# Designing a nanobody against the flagellar protein FliT

An arginine stands out among the acidic and hydrophobic side chains of this largely helical site on FliT, a flagellar protein from Betaproteobacteria. The binder is a 115-residue nanobody (VHH). All structures and binding changes described here are computational predictions, not experimental observations.

Target sequence: MNSFEIITIYEAILATTGQMLKAVQSADWENLIVLERECGRLTKILIINDESKMLSGELRQRKVEIIRQILADDAEIRTLTQPWMVQLQNILSNTVTNVGYFRHRTRQ

Starting nanobody: EVQLVESGGGLVQAGESLRLSCAASGSISSALLVGWYRQPPGKQREGVAAISSLDSTKYAESVKGRFAISKANAKNTVYLQMNSLRPEDTAVYYCKVLEDLVDYWGQGTQVTVSS

This is the structural model for those sequences.
């Protein structure tokens, strides 16, 4: 895999994490699952092709900047998904003890 | 196995446009990366444009603003629109499909730009 392809894959991963962030923000969970899968496929190619291949100075700096942006998107996605997972877990618990949850809400 | 057939090459004058097509024998909707490469006379093959499975695009600096990659998944076809052609764009143009760990290449189509 040459330098053009390596950078193209990193840029595709960044575009994918940006789309994942938008999917989380709009509660599009089905699209999030698809995007996470594609992100995994792209990441796997980098791992298998031994990304330790040397990039030139400018391309190496571009790679580092892309990775920093990917990690920022990932952190934001994790922050936005944590509360809804807790809310979903509460809904599932309330489905089992449904009457208790609705009584609590109506008293407030 | 995916087979790729390029078309649309030819002889044109500088400043003119060409549209290259790459017809795939199977679905390309799930391909991780689809791209165009070129080999100028006496030079190594170089990347020109690529499009990901999620429609993210990348271009070589020498073609940004002049070339556009697109794909039509329903037709299993990838396009390269080449505008404002220059003599330096003269090359054999190759289509490439990356599907997970396997690369598929087309046979190439000649593009010749005369001044």
């Amino acid at each position: 895999m040459n330098s053009f392809e390596i950078i193209t894959i990193y840029e595709a991963i960044l575009a994918t994490t940006g789309q994942m962030l938008k999917a989380v923000q709009s509660a599009d969970w089905e699209n999030l699952i698809v995007l996470e899968r594609e992100c995994g496929r792209l990441t796997k190619i980098l791992i298998i092709n031994d990304e330790s291949k040397m990039l030139s100075g400018e391309l190496r700096q571009r790679k580092v900047e892309i990775i920093r942006q990917i990690l920022a998107d990932d952190a934001e996605i994790r922050t936005l998904t944590q509360p809804w997972m807790v809310q979903l877990q509460n809904i599932l618990s309330n489905t089992v003890t449904n009457v208790g949850y609705f009584r609590h809400r109506t008293r407030q | 196995e995916v087979q790729l057939v390029e078309s649309g090459g030819g002889l044109v004058q500088a400043g003119e446009s060409l549209r290259l097509s790459c017809a795939a024998s199977g679905s390309i909707s799930s391909a991780l990366l689809v791209g165009w490469y070129r080999q100028p006379p006496g030079k190594q093959r170089e990347g020109v444009a690529a499009i990901s499975s999620l429609d993210s695009t990348k271009y070589a600096e020498s073609v940004k603003g002049r070339f556009a990659i697109s794909k039509a998944n329903a037709k299993n076809t990838v396009y390269l629109q080449m505008n404002s052609l220059r003599p330096e764009d003269t090359a054999v143009y190759y289509c490439k499909v990356l599907e997970d760990l396997v690369d598929y290449w087309g046979q190439g189509t000649q593009v010749t730009v005369s001044s």

Numbering is sequential along each chain and follows no antibody scheme. At the start, the binder's CDR1 and CDR3 meet the target's Arg41 and nearby hydrophobic residues, while CDR2 reaches from target Phe4 to Glu38. Each variant is built on, and compared with, the best design so far: the working design.

## 1. Ser56→Val + Lys58→Arg

This variant is predicted to bind more strongly than the starting design. In CDR2, Ser56 only grazes the target, whereas valine packs against its Glu11. Arg58 keeps lysine's salt bridge to Glu11 and its packing on target Phe4, Ile7 and Thr8. Closer packing may explain the gain, but neither substitution is tested alone. Both enter the working design.

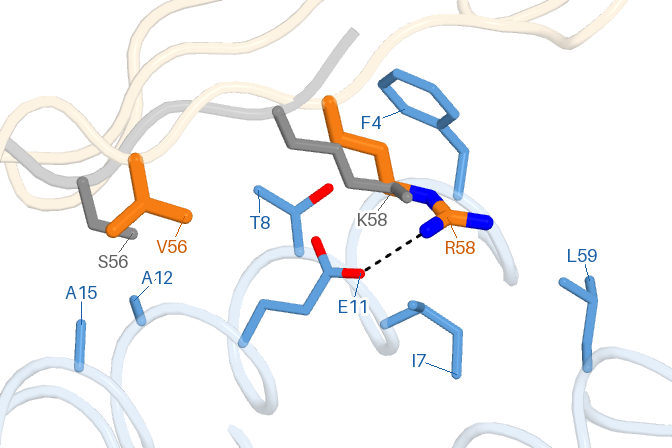
Ser56→Val + Lys58→Arg near target Phe4 and Glu11, with old side chains gray, new ones orange and target residues blue. Each close-up shows one of several predicted models, with close polar atoms joined by dashes; the text goes by what most predictions agree on, which may be fewer bonds.

## 2. Ser30→His + Leu32→Asp

The binder bearing this CDR1 pair is predicted to fall far short of the working design. Ser30 makes a backbone hydrogen bond to target Arg41, and Leu32 packs on Arg41, Leu42 and Ile45. Neither replacement can be placed reliably. A charge on this hydrophobic patch is plausibly costly, though histidine may contribute.

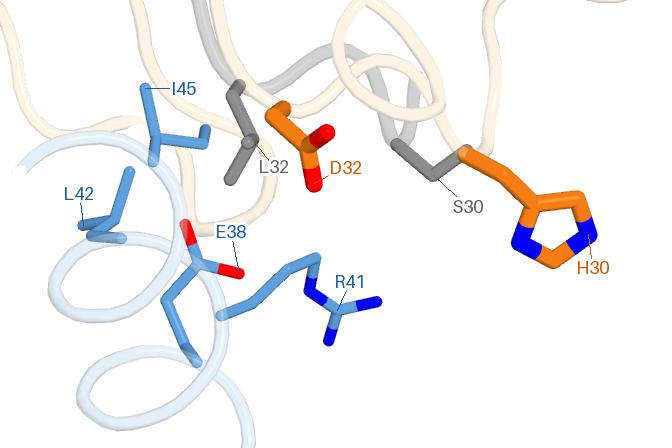
Ser30→His + Leu32→Asp near target Arg41, Leu42 and Ile45.

## 3. Ser53→His

In the model, this variant seems to bind far less strongly than the working design. Like serine, the CDR2 histidine hydrogen-bonds to target Glu38, and it adds packing on Glu38 and Leu42. These contacts do not explain the loss; the ring may be too bulky here.

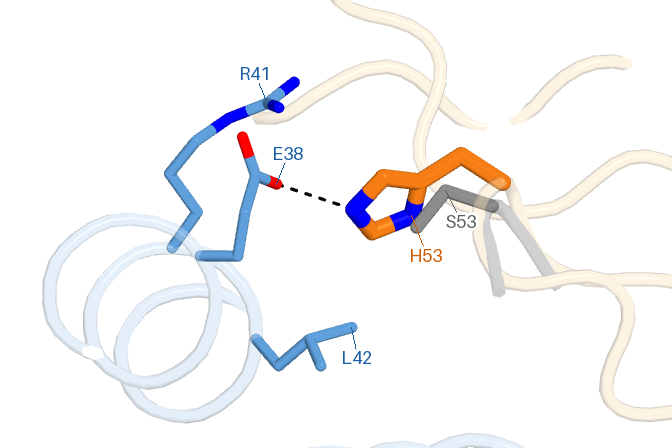
Ser53→His beside target Glu38 and Leu42.

## 4. Ser52→Ala

The predicted verdict on this substitution is stabilizing for binding. Ser52 in CDR2 lightly brushes target Ala12, and alanine brushes Thr8 as well. Elsewhere, binder Ser53 gains packing on target Glu38, Val56 packs on target Ala12, and Glu99 forms a salt bridge with target Arg41. Removing the hydroxyl may let the loop settle closer. Ala52 joins the working design.

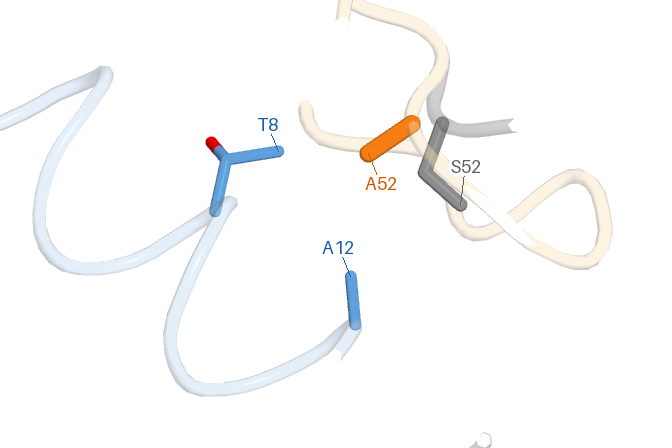
Ser52→Ala beside target Thr8 and Ala12.

## 5. Leu54→Tyr

Carrying Tyr54, the nanobody is expected to bind more weakly than the working design. Leu54 in CDR2 now rests on target Ala15, Thr16 and Gln19. Tyrosine also reaches Leu35, but binder Ser53 and Lys96 lose packing on target Glu38 and Glu5, respectively. The larger ring may displace the binder.

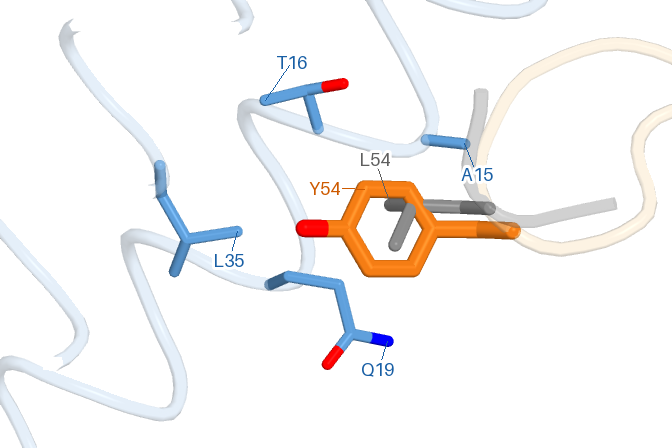
Leu54→Tyr near target Ala15, Thr16, Gln19 and Leu35.

## 6. Leu32→Phe + Tyr59→Leu

This variant is predicted to show weaker binding than the working design. Phe32 keeps target Arg41 and Ile45 but loses Leu42, and binder Glu99 and Asp100 lose their salt bridges to Arg41. Position 59 in CDR2 only skims target Phe4, before and after. The ring may fit less well than leucine, though the two effects cannot be separated.

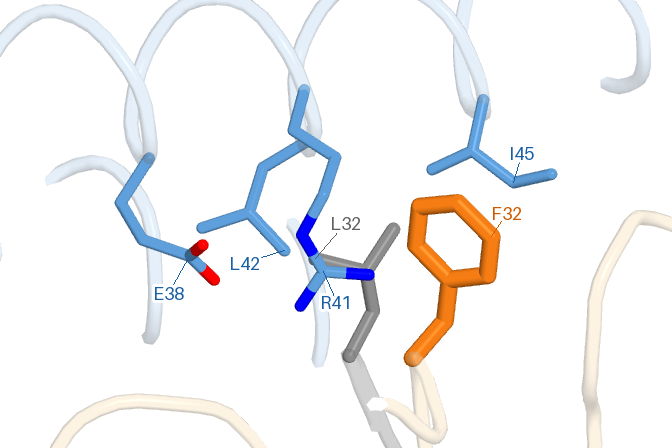
Leu32→Phe near target Arg41, Leu42 and Ile45.

## 7. Val56→Phe + Arg58→His

The binder bearing this pair is computed to underperform the working design. Phe56 keeps valine's contact with target Glu11 but loses Ala12. His58 retains the packing of arginine and hydrogen-bonds to target Thr8, but gives up the Glu11 salt bridge. Binder Leu54 also leaves target Ala15, suggesting a shifted CDR2.

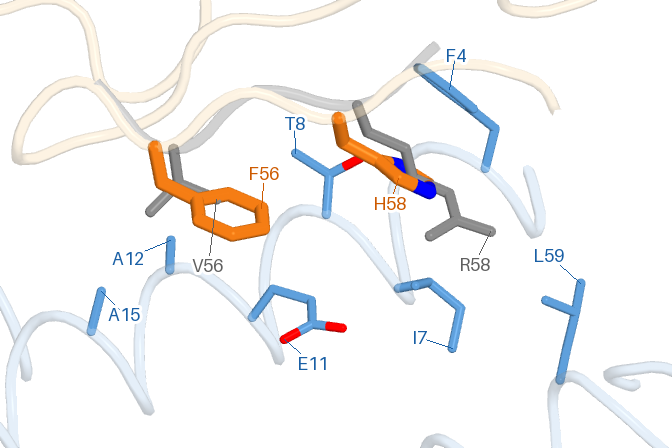
Val56→Phe + Arg58→His near target Thr8, Glu11 and Ala12.

## 8. Tyr59→Ser + Leu98→Asp

This variant appears, by prediction, to bind less strongly than the working design. Leu98 in CDR3 packs on target Ile45, whereas aspartate loses that contact and lies near target Glu5. Ser59, like tyrosine, hardly meets target Phe4. Trading hydrophobic packing for charge repulsion is a likely cost, although it is not tested alone.

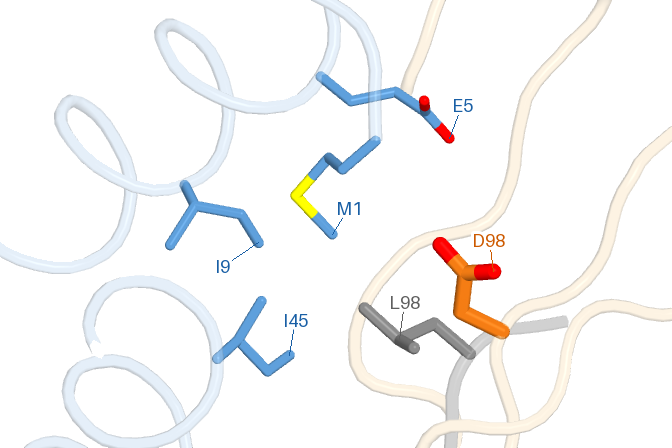
Leu98→Asp near target Glu5 and Ile45.

## 9. Val56→Phe + Arg58→Met

The predicted verdict on this pair is strongly destabilizing for binding. Phe56 packs on target Glu11 and Ala12 as valine does, but binder Leu54 again loses target Ala15. Met58 touches target Phe4, Thr8 and Glu11, while lacking the salt bridge and the Ile7 contact. Methionine seems a poorer partner for Phe56 than histidine is.

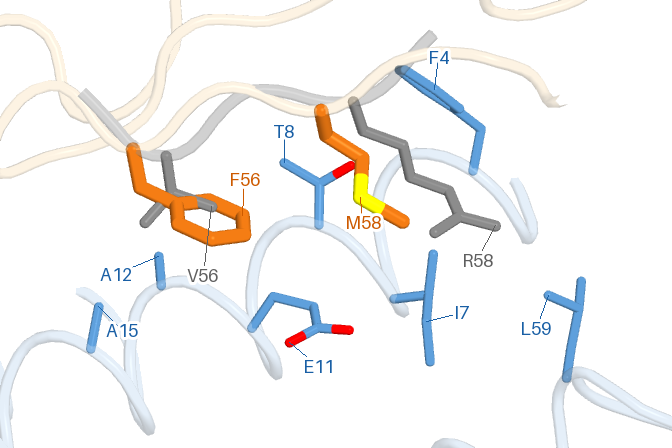
Val56→Phe + Arg58→Met near target Phe4, Ile7 and Glu11.

## 10. Ser30→Asn

Carrying Asn30, the nanobody is expected to bind about as well as the working design. The hydrogen bond to target Arg41 persists, probably because a backbone bond depends little on the side chain. Binder Glu99 loses its salt bridge to Arg41 at no evident cost. The working design keeps serine.

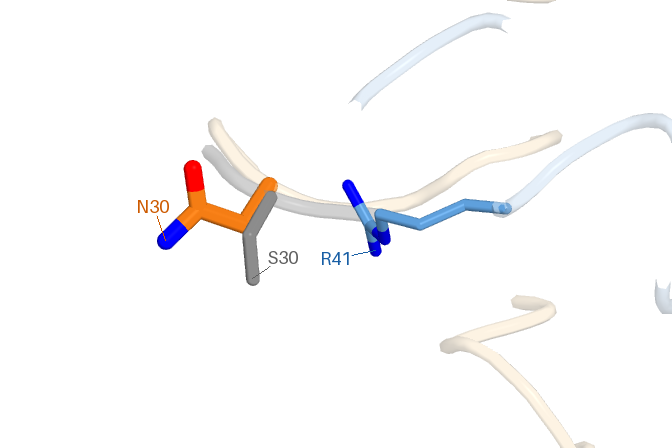
Ser30→Asn beside target Arg41.

## 11. Ser53→Ile + Val56→Glu

This variant is expected to show weaker binding than the working design. Ile53 packs on target Glu38 and Leu42 but cannot make serine's hydrogen bond. Glu56 packs on target Ala12 and Ala15, giving up Glu11, whose charge it shares. Either the lost bond or the added acid could be responsible.

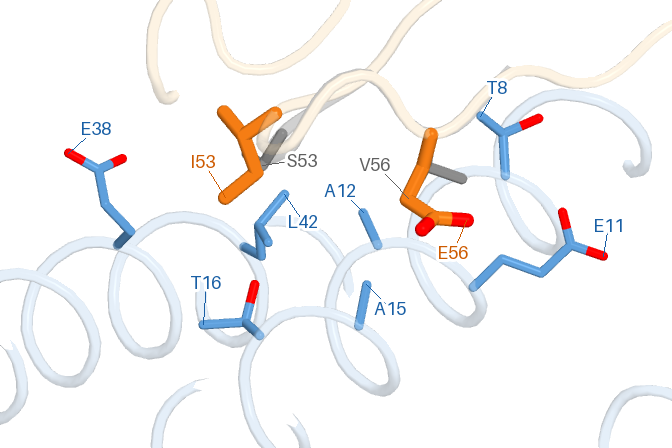
Ser53→Ile + Val56→Glu near target Glu11, Ala12, Glu38 and Leu42.

## 12. Leu54→Asn + Val56→His

The binder bearing these substitutions is predicted to trail the working design. Asn54 trades leucine's packing for contact with target Ala12 and hydrogen bonds to its backbone and to Thr16. His56 keeps valine's contacts and adds a hydrogen bond to target Glu11, while binder Leu32 loses target Leu42. The new bonds may not repay the cost of taking polar groups out of water.

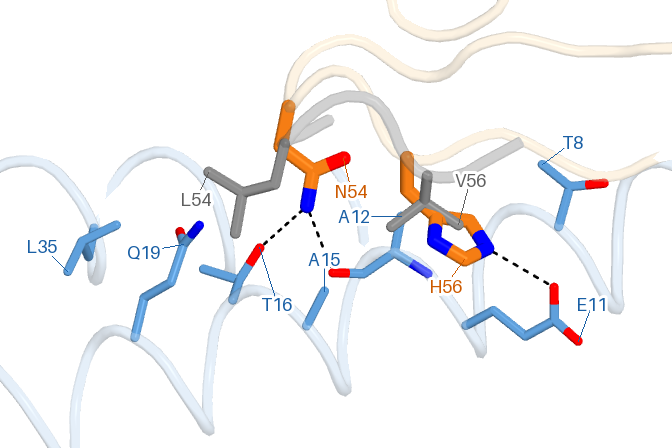
Leu54→Asn + Val56→His near target Glu11, Ala12 and Thr16.

## 13. Tyr59→Phe

In the model, this variant seems to bind about as strongly as the working design. Either ring makes only glancing contact with target Phe4, so the hydroxyl probably adds little. Tyrosine stays.

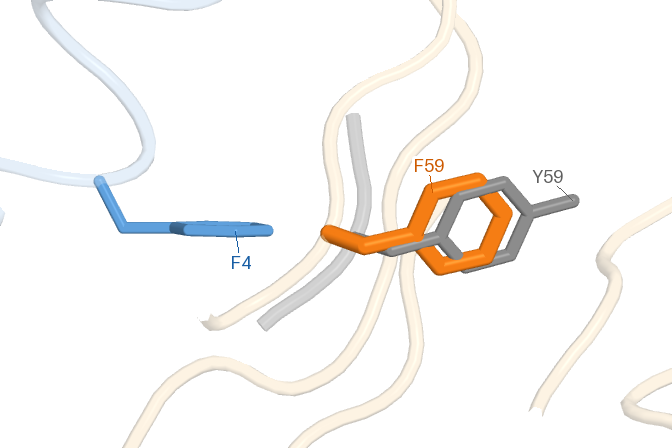
Tyr59→Phe near target Phe4.

## 14. Val56→Phe

The predicted verdict on this substitution alone is destabilizing for binding. Phenylalanine keeps target Glu11 but loses Ala12, suggesting that compact valine fits the helix surface better. The ring could therefore account for the loss in variant 7, while the larger drop in variant 9 points to an extra cost from Met58.

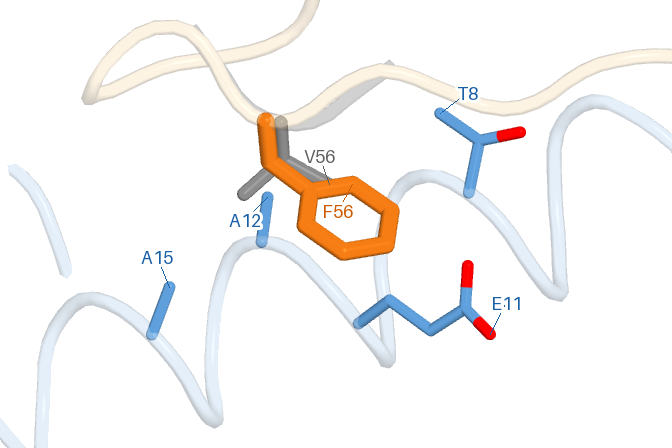
Val56→Phe beside target Glu11 and Ala12.

## 15. Arg58→Trp + Tyr59→Phe

Carrying this pair, the nanobody is expected to match the working design. Trp58 packs on target Phe4 and Thr8, without Ile7 or the Glu11 salt bridge, and Phe59 makes no steady contact. The binder's framework Tyr37 shifts its packing from target Glu5 to Phe4. Aromatic packing may offset the lost charge pair. Neither substitution is kept.

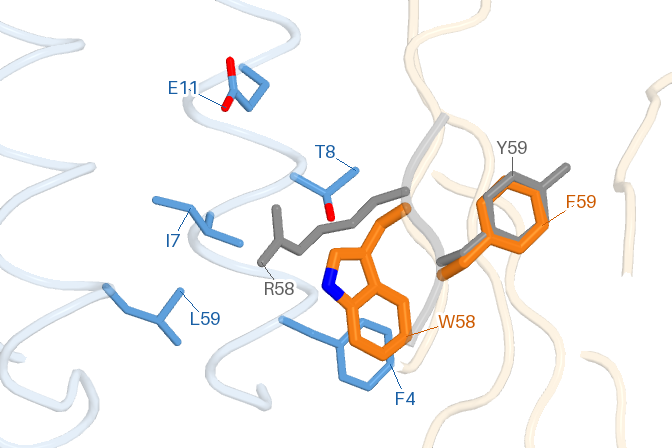
Arg58→Trp + Tyr59→Phe near target Phe4, Thr8 and Glu11.

## 16. Leu101→Phe

This variant is predicted to show binding on par with the working design. Leu101 in CDR3 touches target Ile48, and phenylalanine adds Lys44 and Ile45. However, binder Glu99 and Asp100 lose their salt bridges to target Arg41, so gains and losses may cancel. Leucine stays.

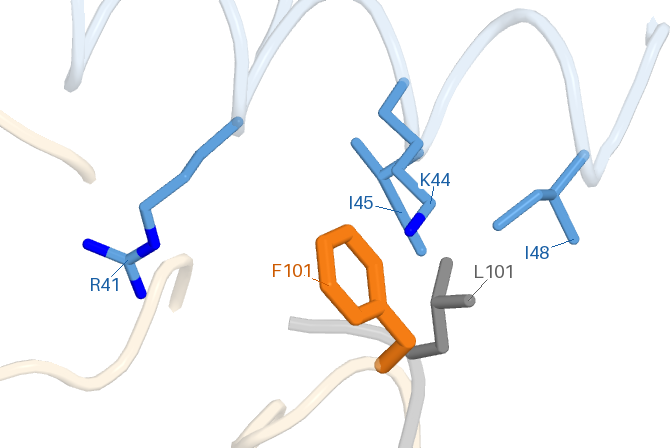
Leu101→Phe near target Arg41, Lys44, Ile45 and Ile48.

## What the target wants from a binder

The best design is variant 4, which carries Ser52→Ala + Ser56→Val + Lys58→Arg. It is predicted to bind far better than the starting nanobody, and its modelled interface is moderately confident.

Final sequence: EVQLVESGGGLVQAGESLRLSCAASGSISSALLVGWYRQPPGKQREGVAAIASLDVTRYAESVKGRFAISKANAKNTVYLQMNSLRPEDTAVYYCKVLEDLVDYWGQGTQVTVSS

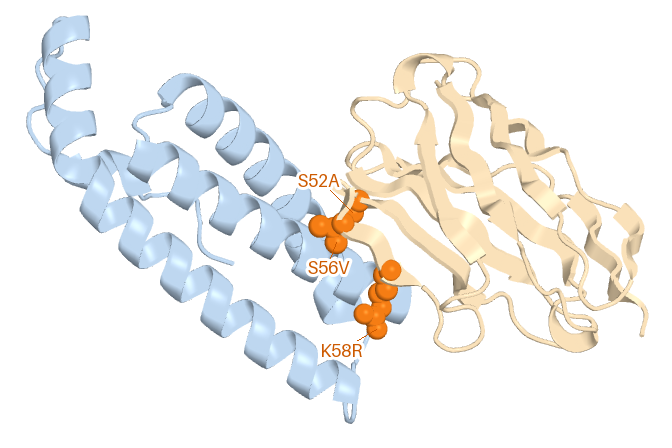
The final complex, with the target pale blue, the binder pale orange and the changed side chains as orange spheres.

In CDR2, the predictions favor compact side chains: alanine at 52, serine at 53 to bond with target Glu38, and valine at 56 against target Glu11 and Ala12. They favor leucine at 54, over target Ala15, Thr16 and Gln19. Arginine at 58 both covers target Phe4 and pairs with Glu11, although tryptophan appears tolerated alongside Phe59.

Elsewhere, the favored design keeps Leu32, Leu98 and Leu101 on the hydrophobic patch of target Leu42, Ile45 and Ile48. Binder Tyr37 and Lys96 hold target Glu5, while the Ser30 backbone, Glu99 and Asp100 engage target Arg41, though the Glu99 salt bridge seems dispensable. Asn30, Phe59 and Phe101 are each predicted to be neutral.

The predictions argue against rings at binder positions 53, 54 and 56 and, less directly, against acids at 32, 56 and 98 or methionine at 58. Extra contacts alone do not reliably improve predicted binding to this site.